# Side-chain swaps in a minibinder against ribosomal protein uL24

The target was large ribosomal subunit protein uL24 from Archaeoglobus fulgidus.

Target sequence: MAVPKSKQPRKQRRWLYKTAKLHERHKLLHATLSKDLRKKYGKRAIRVRKGDKVRIMRGQFAGHEGRVLEVDMKRCRITVDGVTVTKADGTEVAVPIHPSNVMITDFGEVDEVRKKILER

Starting binder sequence: PSLEERFWEVFERYLEAVLYGEDEEARRYVREMQRLAMRIAREGGAERFREALRREGRERIERFLRERGVSDPDVMIEEGLELLEIAREFLAEQ

Predicted structure:
């Protein structure tokens, strides 16, 4: 049972793999802008944030509009106000929505970073 | 500057690249951070820097975001901390 030439190549490969996964999750958090927003800013998509107003474009809740309540980076999902299911005990549970299935129709807060991104 | 200081400088550049969606820049900074971590480990600093990453990481990310006026920092905090944990795991295997 030979020890590999060095533990460093395996650690380097694992570093690269895990960081590539992190990058992929970051990209998946982008959502399409509405036609009005695309015309106004010249961009097709931007990373979705809490507070953004979105319309669900596909799936069970297609047509629903609401504000983004939470963004889950690890699962690449968002929750949207009013997008819930009611459990047997009467408790409402938010249904996670993939950002690729929503369109941003209005921004929540536009901080300095988002302003610079939009004006680029 | 020390290797540790260089790592933190590159980490802030990484955070900025991620914040502005500069994907190729972010990947470059990740590779540079990896090289710096390897050098820190070769020079015997792995355990000391692992502890520094644990102790200082969150505050540095929070300060970075605060200084730039980020109003919804949670996702960026989580992303930054995940990278630092990858670095800590890398250093632990020395």
């Amino acid at each position: 049972m030979a020890v590999p030439k060095s533990k460093q190549p395996r650690k380097q490969r694992r570093w690269l793999y895990k960081t590539a996964k992190l990058h992929e999750r970051h990209k998946l958090l982008h959502a399409t802008l509405s036609k009005d927003l695309r015309k106004k800013y010249g961009k097709r998509a931007i990373r979705v944030r809490k507070g953004d107003k979105v319309r669900i474009m596909r799936g069970q809740f297609a047509g629903h509009e609401g504000r983004v309540l939470e963004v889950d980076m690890k699962r690449c999902r968002i929750t949207v106000d009013g997008v819930t299911v009611t459990k047997a005990d009467g408790t409402e549970v938010a249904v996670p929505i993939h950002p690729s299935n929503v369109m941003i129709t209005d921004f929540g807060e536009v901080d300095e970073v988002r302003k610079k991104i939009l004006e680029r | 500057p020390s290797l540790e200081e260089r790592f933190w400088e590159v980490f802030e550049r990484y955070l900025e690249a991620v914040l502005y969606g500069e994907d190729e820049e972010a990947r470059r900074y990740v590779r540079e951070m990896q090289r710096l971590a390897m050098r820190i480990a070769r020079e015997g600093g792995a355990e000391r820097f692992r502890e520094a990453l644990r102790r200082e990481g969150r505050e540095r990310i929070e300060r970075f975001l605060r200084e730039r006026g980020v109003s919804d920092p949670d996702v960026m905090i989580e992303e930054g901390l995940e990278l630092l944990e990858i670095a800590r795991e890398f250093l632990a295997e020395q």

Nothing was measured at the bench: all structures and effects on binding are a model's predictions.

## L81V

L81, in helix 4 of the binder, had no consistent contact with the target. Shortening it to valine left predicted binding essentially unchanged. V81 also stayed clear of the target, which probably explains the tolerance. The starting design remained the parent.

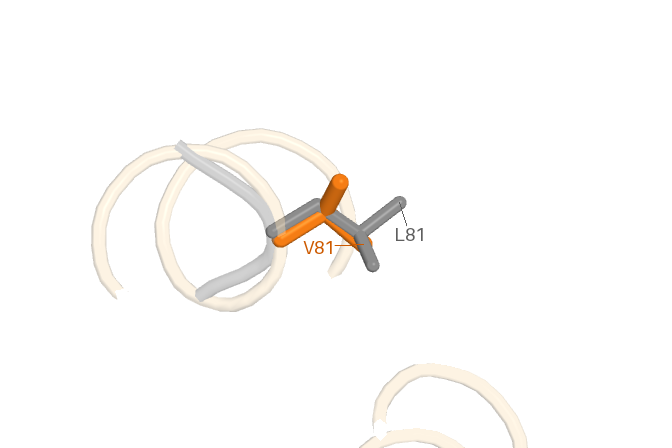
L81V, with the old side chain gray and the new one orange; target residues, blue in other close-ups, are too distant to appear. Dashes in these pictures mark polar contacts in a single prediction; the description keeps to bonds found in a majority of the models.

## Y20F

Binder Y20, in helix 1, lay against target V113, K116, I117 and R120, with a backbone hydrogen bond to R120. The mutant showed neither a predicted gain nor a loss and was set aside. F20 kept all these contacts, suggesting that the tyrosine hydroxyl contributed little.

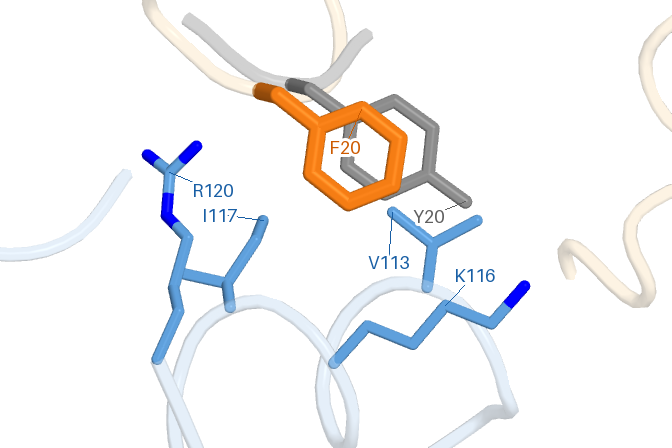
Y20F beside target V113, K116, I117 and R120.

## D23Q + R27S + S71H

In binder helix 2, D23 touched target H23 and R27 hydrogen-bonded to it. Binder loop residue S71 hydrogen-bonded to target E109 and, through its backbone, to D111. The mutant was a poorer predicted binder than the parent and was dropped.

H71 preserved the loop's hydrogen bonds, but Q23 only grazed target H23 and K27, and S27 made no lasting contact. The salt bridge from binder E79 to target R47 also disappeared. A looser hold around H23 may have contributed, although no swap was tested alone.

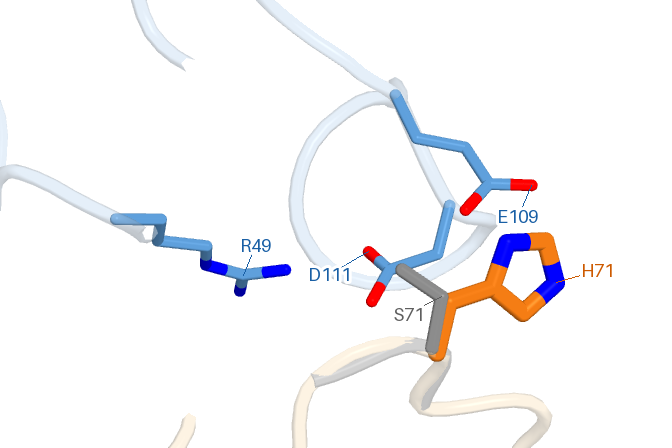
S71H near target R49, E109 and D111.

## L19V

L19, in binder helix 1, rested on target V113. Valine made no appreciable difference to the prediction, and the parent was kept. The shorter side chain still reached V113, so either aliphatic residue appeared adequate.

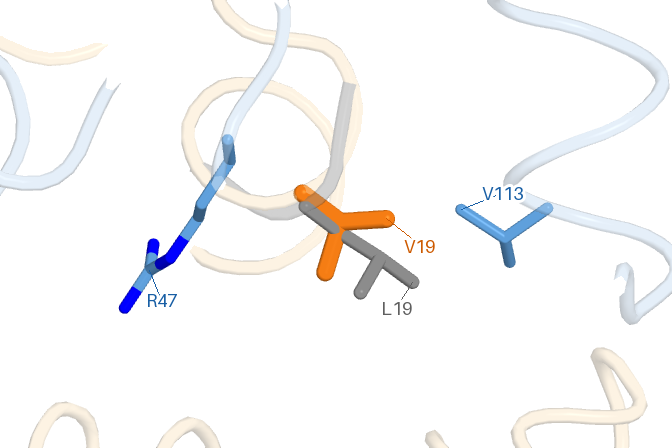
L19V with target R47 and V113.

## V70N

Binder loop residue V70 only brushed target D111 and V113. The asparagine mutant was predicted to bind about as well as the parent and was not adopted. N70 settled against V113, while binder Y20 lost its backbone hydrogen bond to target R120; such small shifts may have offset one another.

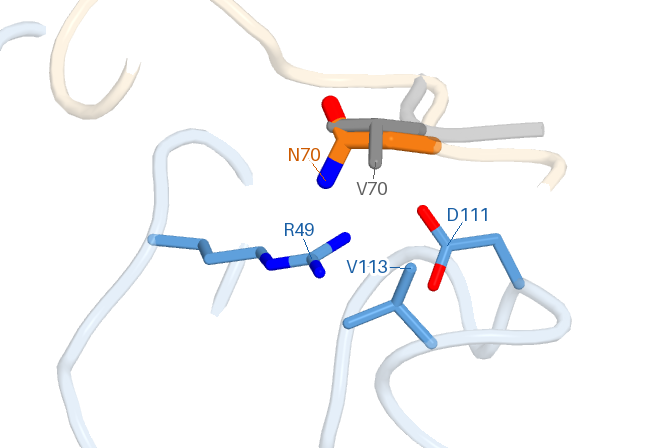
V70N among target R49, D111 and V113.

## R50M

Binder R50 sat in helix 3 without a regular partner on the target. Its replacement by methionine was neutral in the prediction, leaving the parent in place. M50 did not engage the target either, so this charge probably mattered little to the interface.

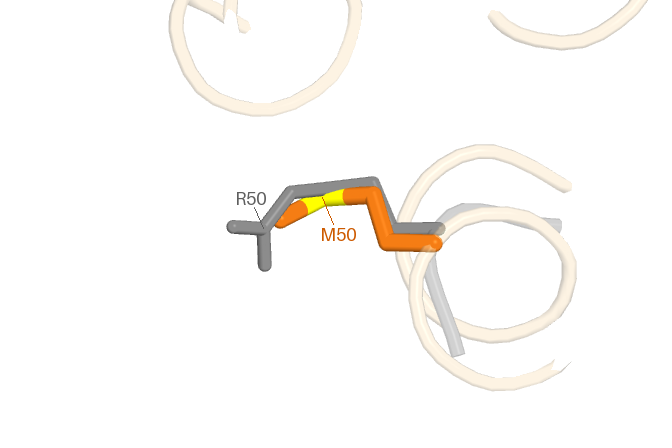
R50M, with no target residue near enough to be drawn.

## V18N + Q34F + G69M

Binder V18, in helix 1, contacted target H26. Q34, in binder helix 2, lay against target Q12 and W15 and hydrogen-bonded to the Q12 backbone, while binder loop residue G69 skimmed target D111 and E112. Together the swaps gave no clear predicted gain or loss, and none was retained.

N18 and M69 made only glancing contact, and F34 kept W15 but not Q12. New hydrogen bonding from binder R27 to target T19 may have compensated.

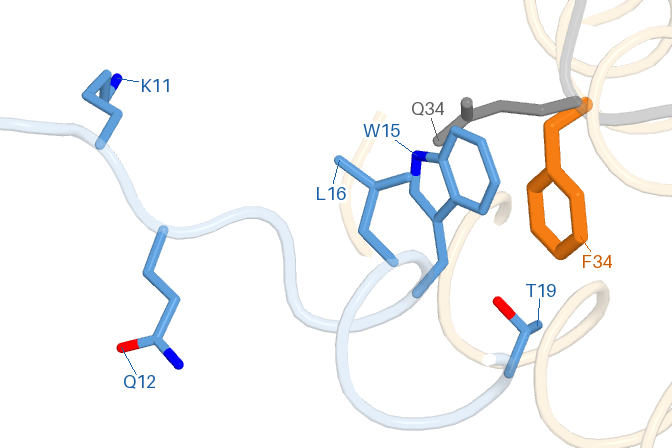
Q34F with target K11, Q12, W15, L16 and T19.

## Q34E

This swap replaced the binder amide that hydrogen-bonded to the backbone of target Q12 with a carboxylate. Predicted binding held level, and the parent stayed. E34 still lay against target Q12 and W15 but lacked the hydrogen bond, as expected of a side chain with no donor. That bond therefore seemed dispensable.

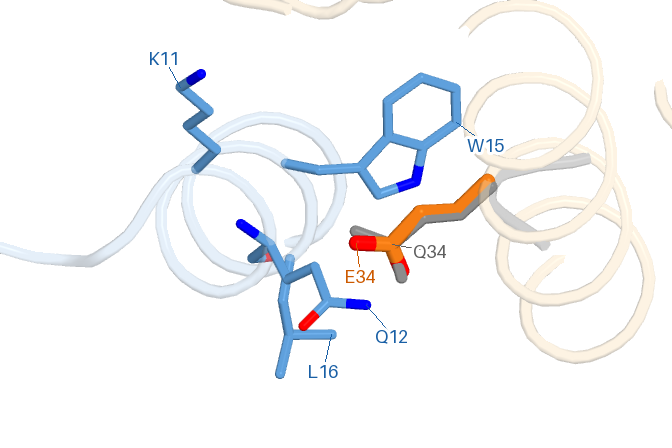
Q34E beside target K11, Q12, W15 and L16.

## E79W

Binder E79, in helix 4, sat against target L22, H26 and M73 and formed a salt bridge with R47. Tryptophan brought a predicted gain, and this mutant became the parent.

W79 gave up the salt bridge, kept the other neighbors and also reached target H23. Leucine, methionine and histidine rings offer good surfaces for an aromatic group, which probably suited this patch better than a carboxylate that is costly to remove from water.

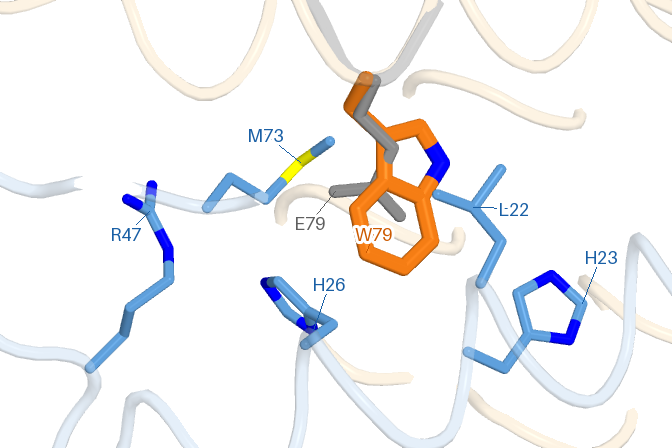
E79W among target L22, H23, H26, R47 and M73.

## V18H + I86A + E93Q

Binder V18 touched target H26. In binder helix 4, I86 spanned target W15, K18 and T19, while E93 touched target K11 and formed a salt bridge with R14. The combination caused a large predicted loss, so the E79W parent was kept.

H18 gained contact with target H23 and a hydrogen bond to H26, but A86 scarcely reached W15, and Q93 held K11 without the R14 salt bridge. Binder V30 also parted from W15, and binder W79 from H23. Thinner packing around W15 and the missing charge pair were plausible causes, but the swaps' individual effects were not separated.

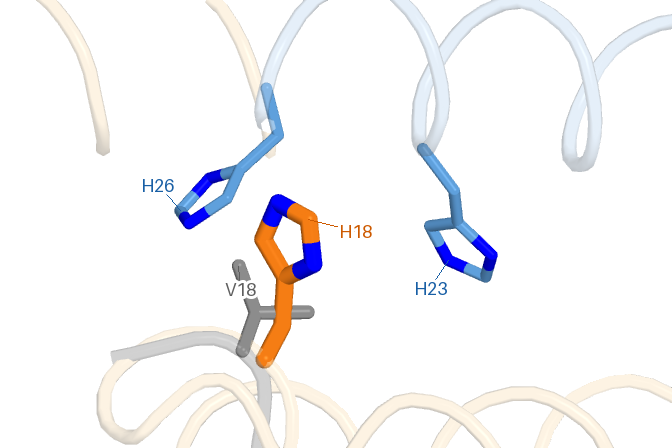
V18H next to target H23 and H26.

## M33F + S71V + W79F

Binder M33, in helix 2, leaned on target W15, and S71 touched target E109 and hydrogen-bonded to D111. Binder W79 covered target L22, H23, H26 and M73. The mutant was a better predicted binder, and all three swaps passed into the parent.

F33 and F79 kept their predecessors' partners, and binder V71 lay against E109 and D111 with its backbone hydrogen bond intact. Binder A37 now met W15, although V30 and I86 lost it. The phenyl rings may have fitted their sites more closely, but the contacts did not single out a cause.

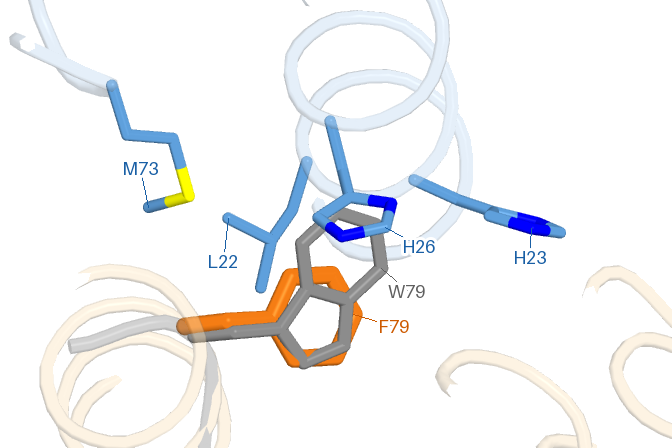
W79F with target L22, H23, H26 and M73.

## V71S

Binder V71, lying against target E109 and D111, was returned to serine. The reversion had little predicted effect, and the parent kept valine. S71 hydrogen-bonded to both acidic residues and preserved the backbone bond to D111. Because either residue served, the preceding gain more likely arose from M33F, W79F or both.

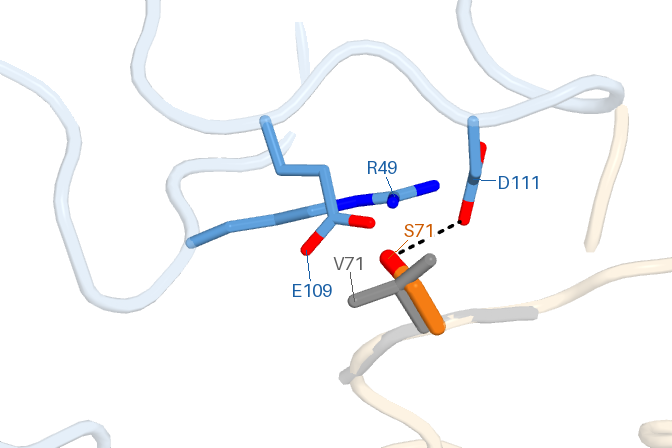
V71S near target R49, E109 and D111.

## L83F

In binder helix 4, L83 contacted target T19. A slight predicted gain followed the swap to phenylalanine, making this mutant the parent.

F83 kept T19 and extended to target W15, where added aromatic packing may have helped. Contacts also shifted elsewhere: binder Y14 replaced D23 as a hydrogen-bonding partner of target H23, and binder V18 left target H26. The small benefit thus need not have come from the ring's own contacts.

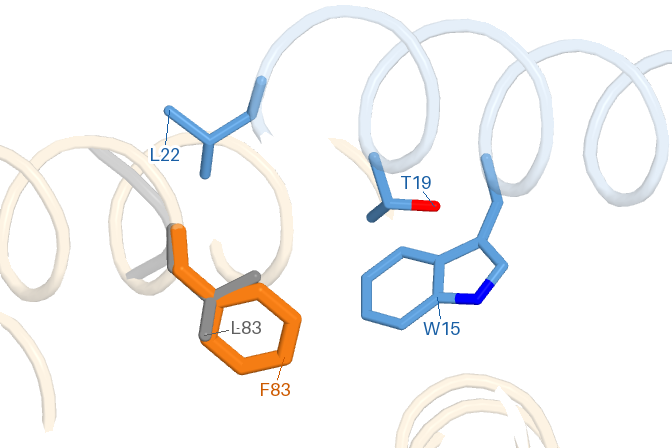
L83F beside target W15, T19 and L22.

## Q34Y

Binder Q34 still touched target Q12 and W15 and hydrogen-bonded to the Q12 backbone. With tyrosine there, predicted binding was on a par with the parent, which was retained. Y34 maintained these interactions and added target K11, suggesting that extra contact from this position was worth little.

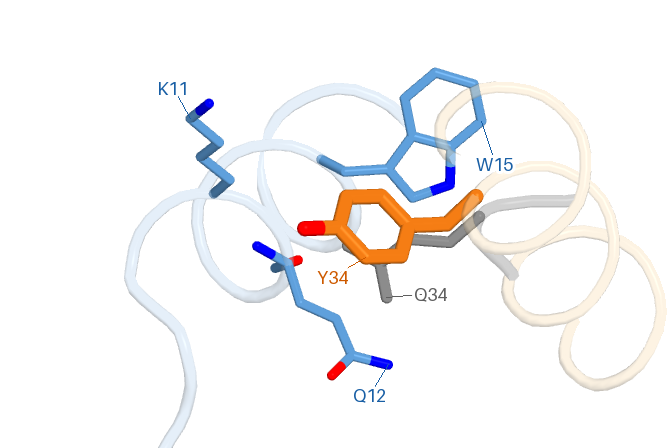
Q34Y with target K11, Q12 and W15.

## V30S + Q34E + I86L

Binder V30, in helix 2, lay against target W15 and T19, with a backbone hydrogen bond to W15. Binder Q34 engaged target Q12 and W15, and I86 contacted target W15, K18, T19 and L22. The result was a slight predicted loss, and the swaps were discarded.

S30 kept only the backbone bond, E34 lost the hydrogen bond to Q12, and L86 no longer reached L22. Binder F33 also came away from W15. Since Q34E had been neutral in an earlier parent, reduced nonpolar packing from V30S or I86L seemed the likelier cause.

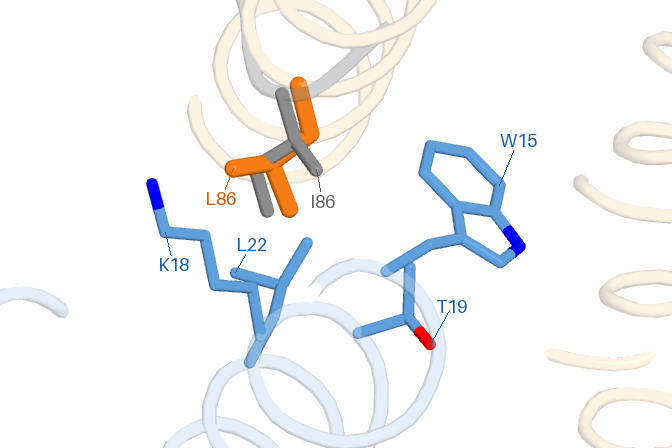
I86L among target W15, K18, T19 and L22.

## V30A

Binder V30, with its side chain against target W15 and T19, was trimmed to alanine. The prediction hardly moved, and the parent stood. Like serine, A30 retained only the backbone hydrogen bond to W15. Losing the valine's packing thus seemed insufficient to explain the previous loss, leaving serine's polarity, I86L or the combination as candidates.

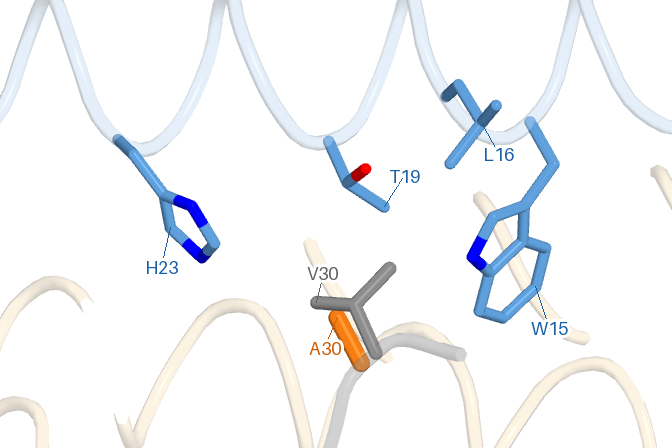
V30A near target W15, L16, T19 and H23.

## Final design: M33F + S71V + E79F + L83F

The best design was the parent established by L83F. It was a far better predicted binder than the starting design, and its interface was modelled with confidence.

Final binder sequence: PSLEERFWEVFERYLEAVLYGEDEEARRYVREFQRLAMRIAREGGAERFREALRREGRERIERFLRERGVVDPDVMIEFGLEFLEIAREFLAEQ

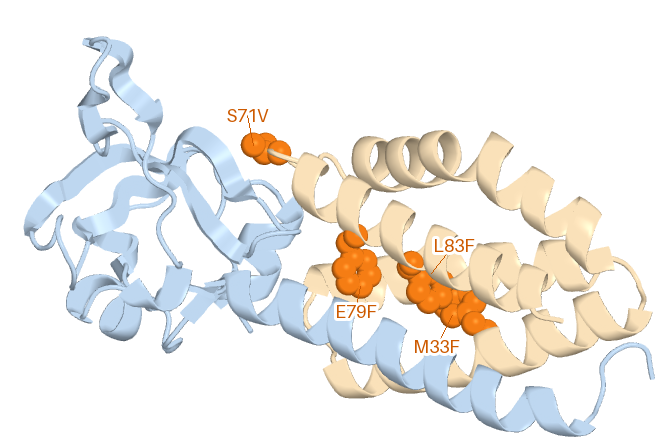
The final complex, with the target pale blue, the binder pale orange and the side chains of M33F, S71V, E79F and L83F as orange spheres.

## What the predictions favored

The clearest preference was for an aromatic side chain at binder position 79, facing target L22, H23, H26 and M73, even at the cost of a salt bridge. The predictions also favored nonpolar cover around target W15, supplied by binder V30, F33, F83, I86, A87 and F90. Phenylalanine was slightly preferred to leucine at 83, whereas the contribution of F33 was never isolated.

Around this core, binder L19 and Y20 met the target helix containing V113, and binder V75 lay against target L29, R47, V71 and M73. Acidic binder residues E22, D23, E82, E89 and E93 paired with target R120, K27, R25, K18 and R14, respectively, although none of these pairs was tested alone.

Several binder positions were permissive: 19 accepted leucine or valine, 20 tyrosine or phenylalanine, 30 valine or alanine, 34 glutamine, glutamate or tyrosine, 70 valine or asparagine, and 71 serine or valine. Swaps outside the interface, at 50 and 81, offered no predicted benefit.

The predictions disfavored combinations that replaced binder I86, especially the one that cut it to alanine and also neutralized E93, as well as the combination that withdrew binder D23 and R27 from target H23. Each involved several swaps, so these are patterns to avoid rather than established effects of single residues.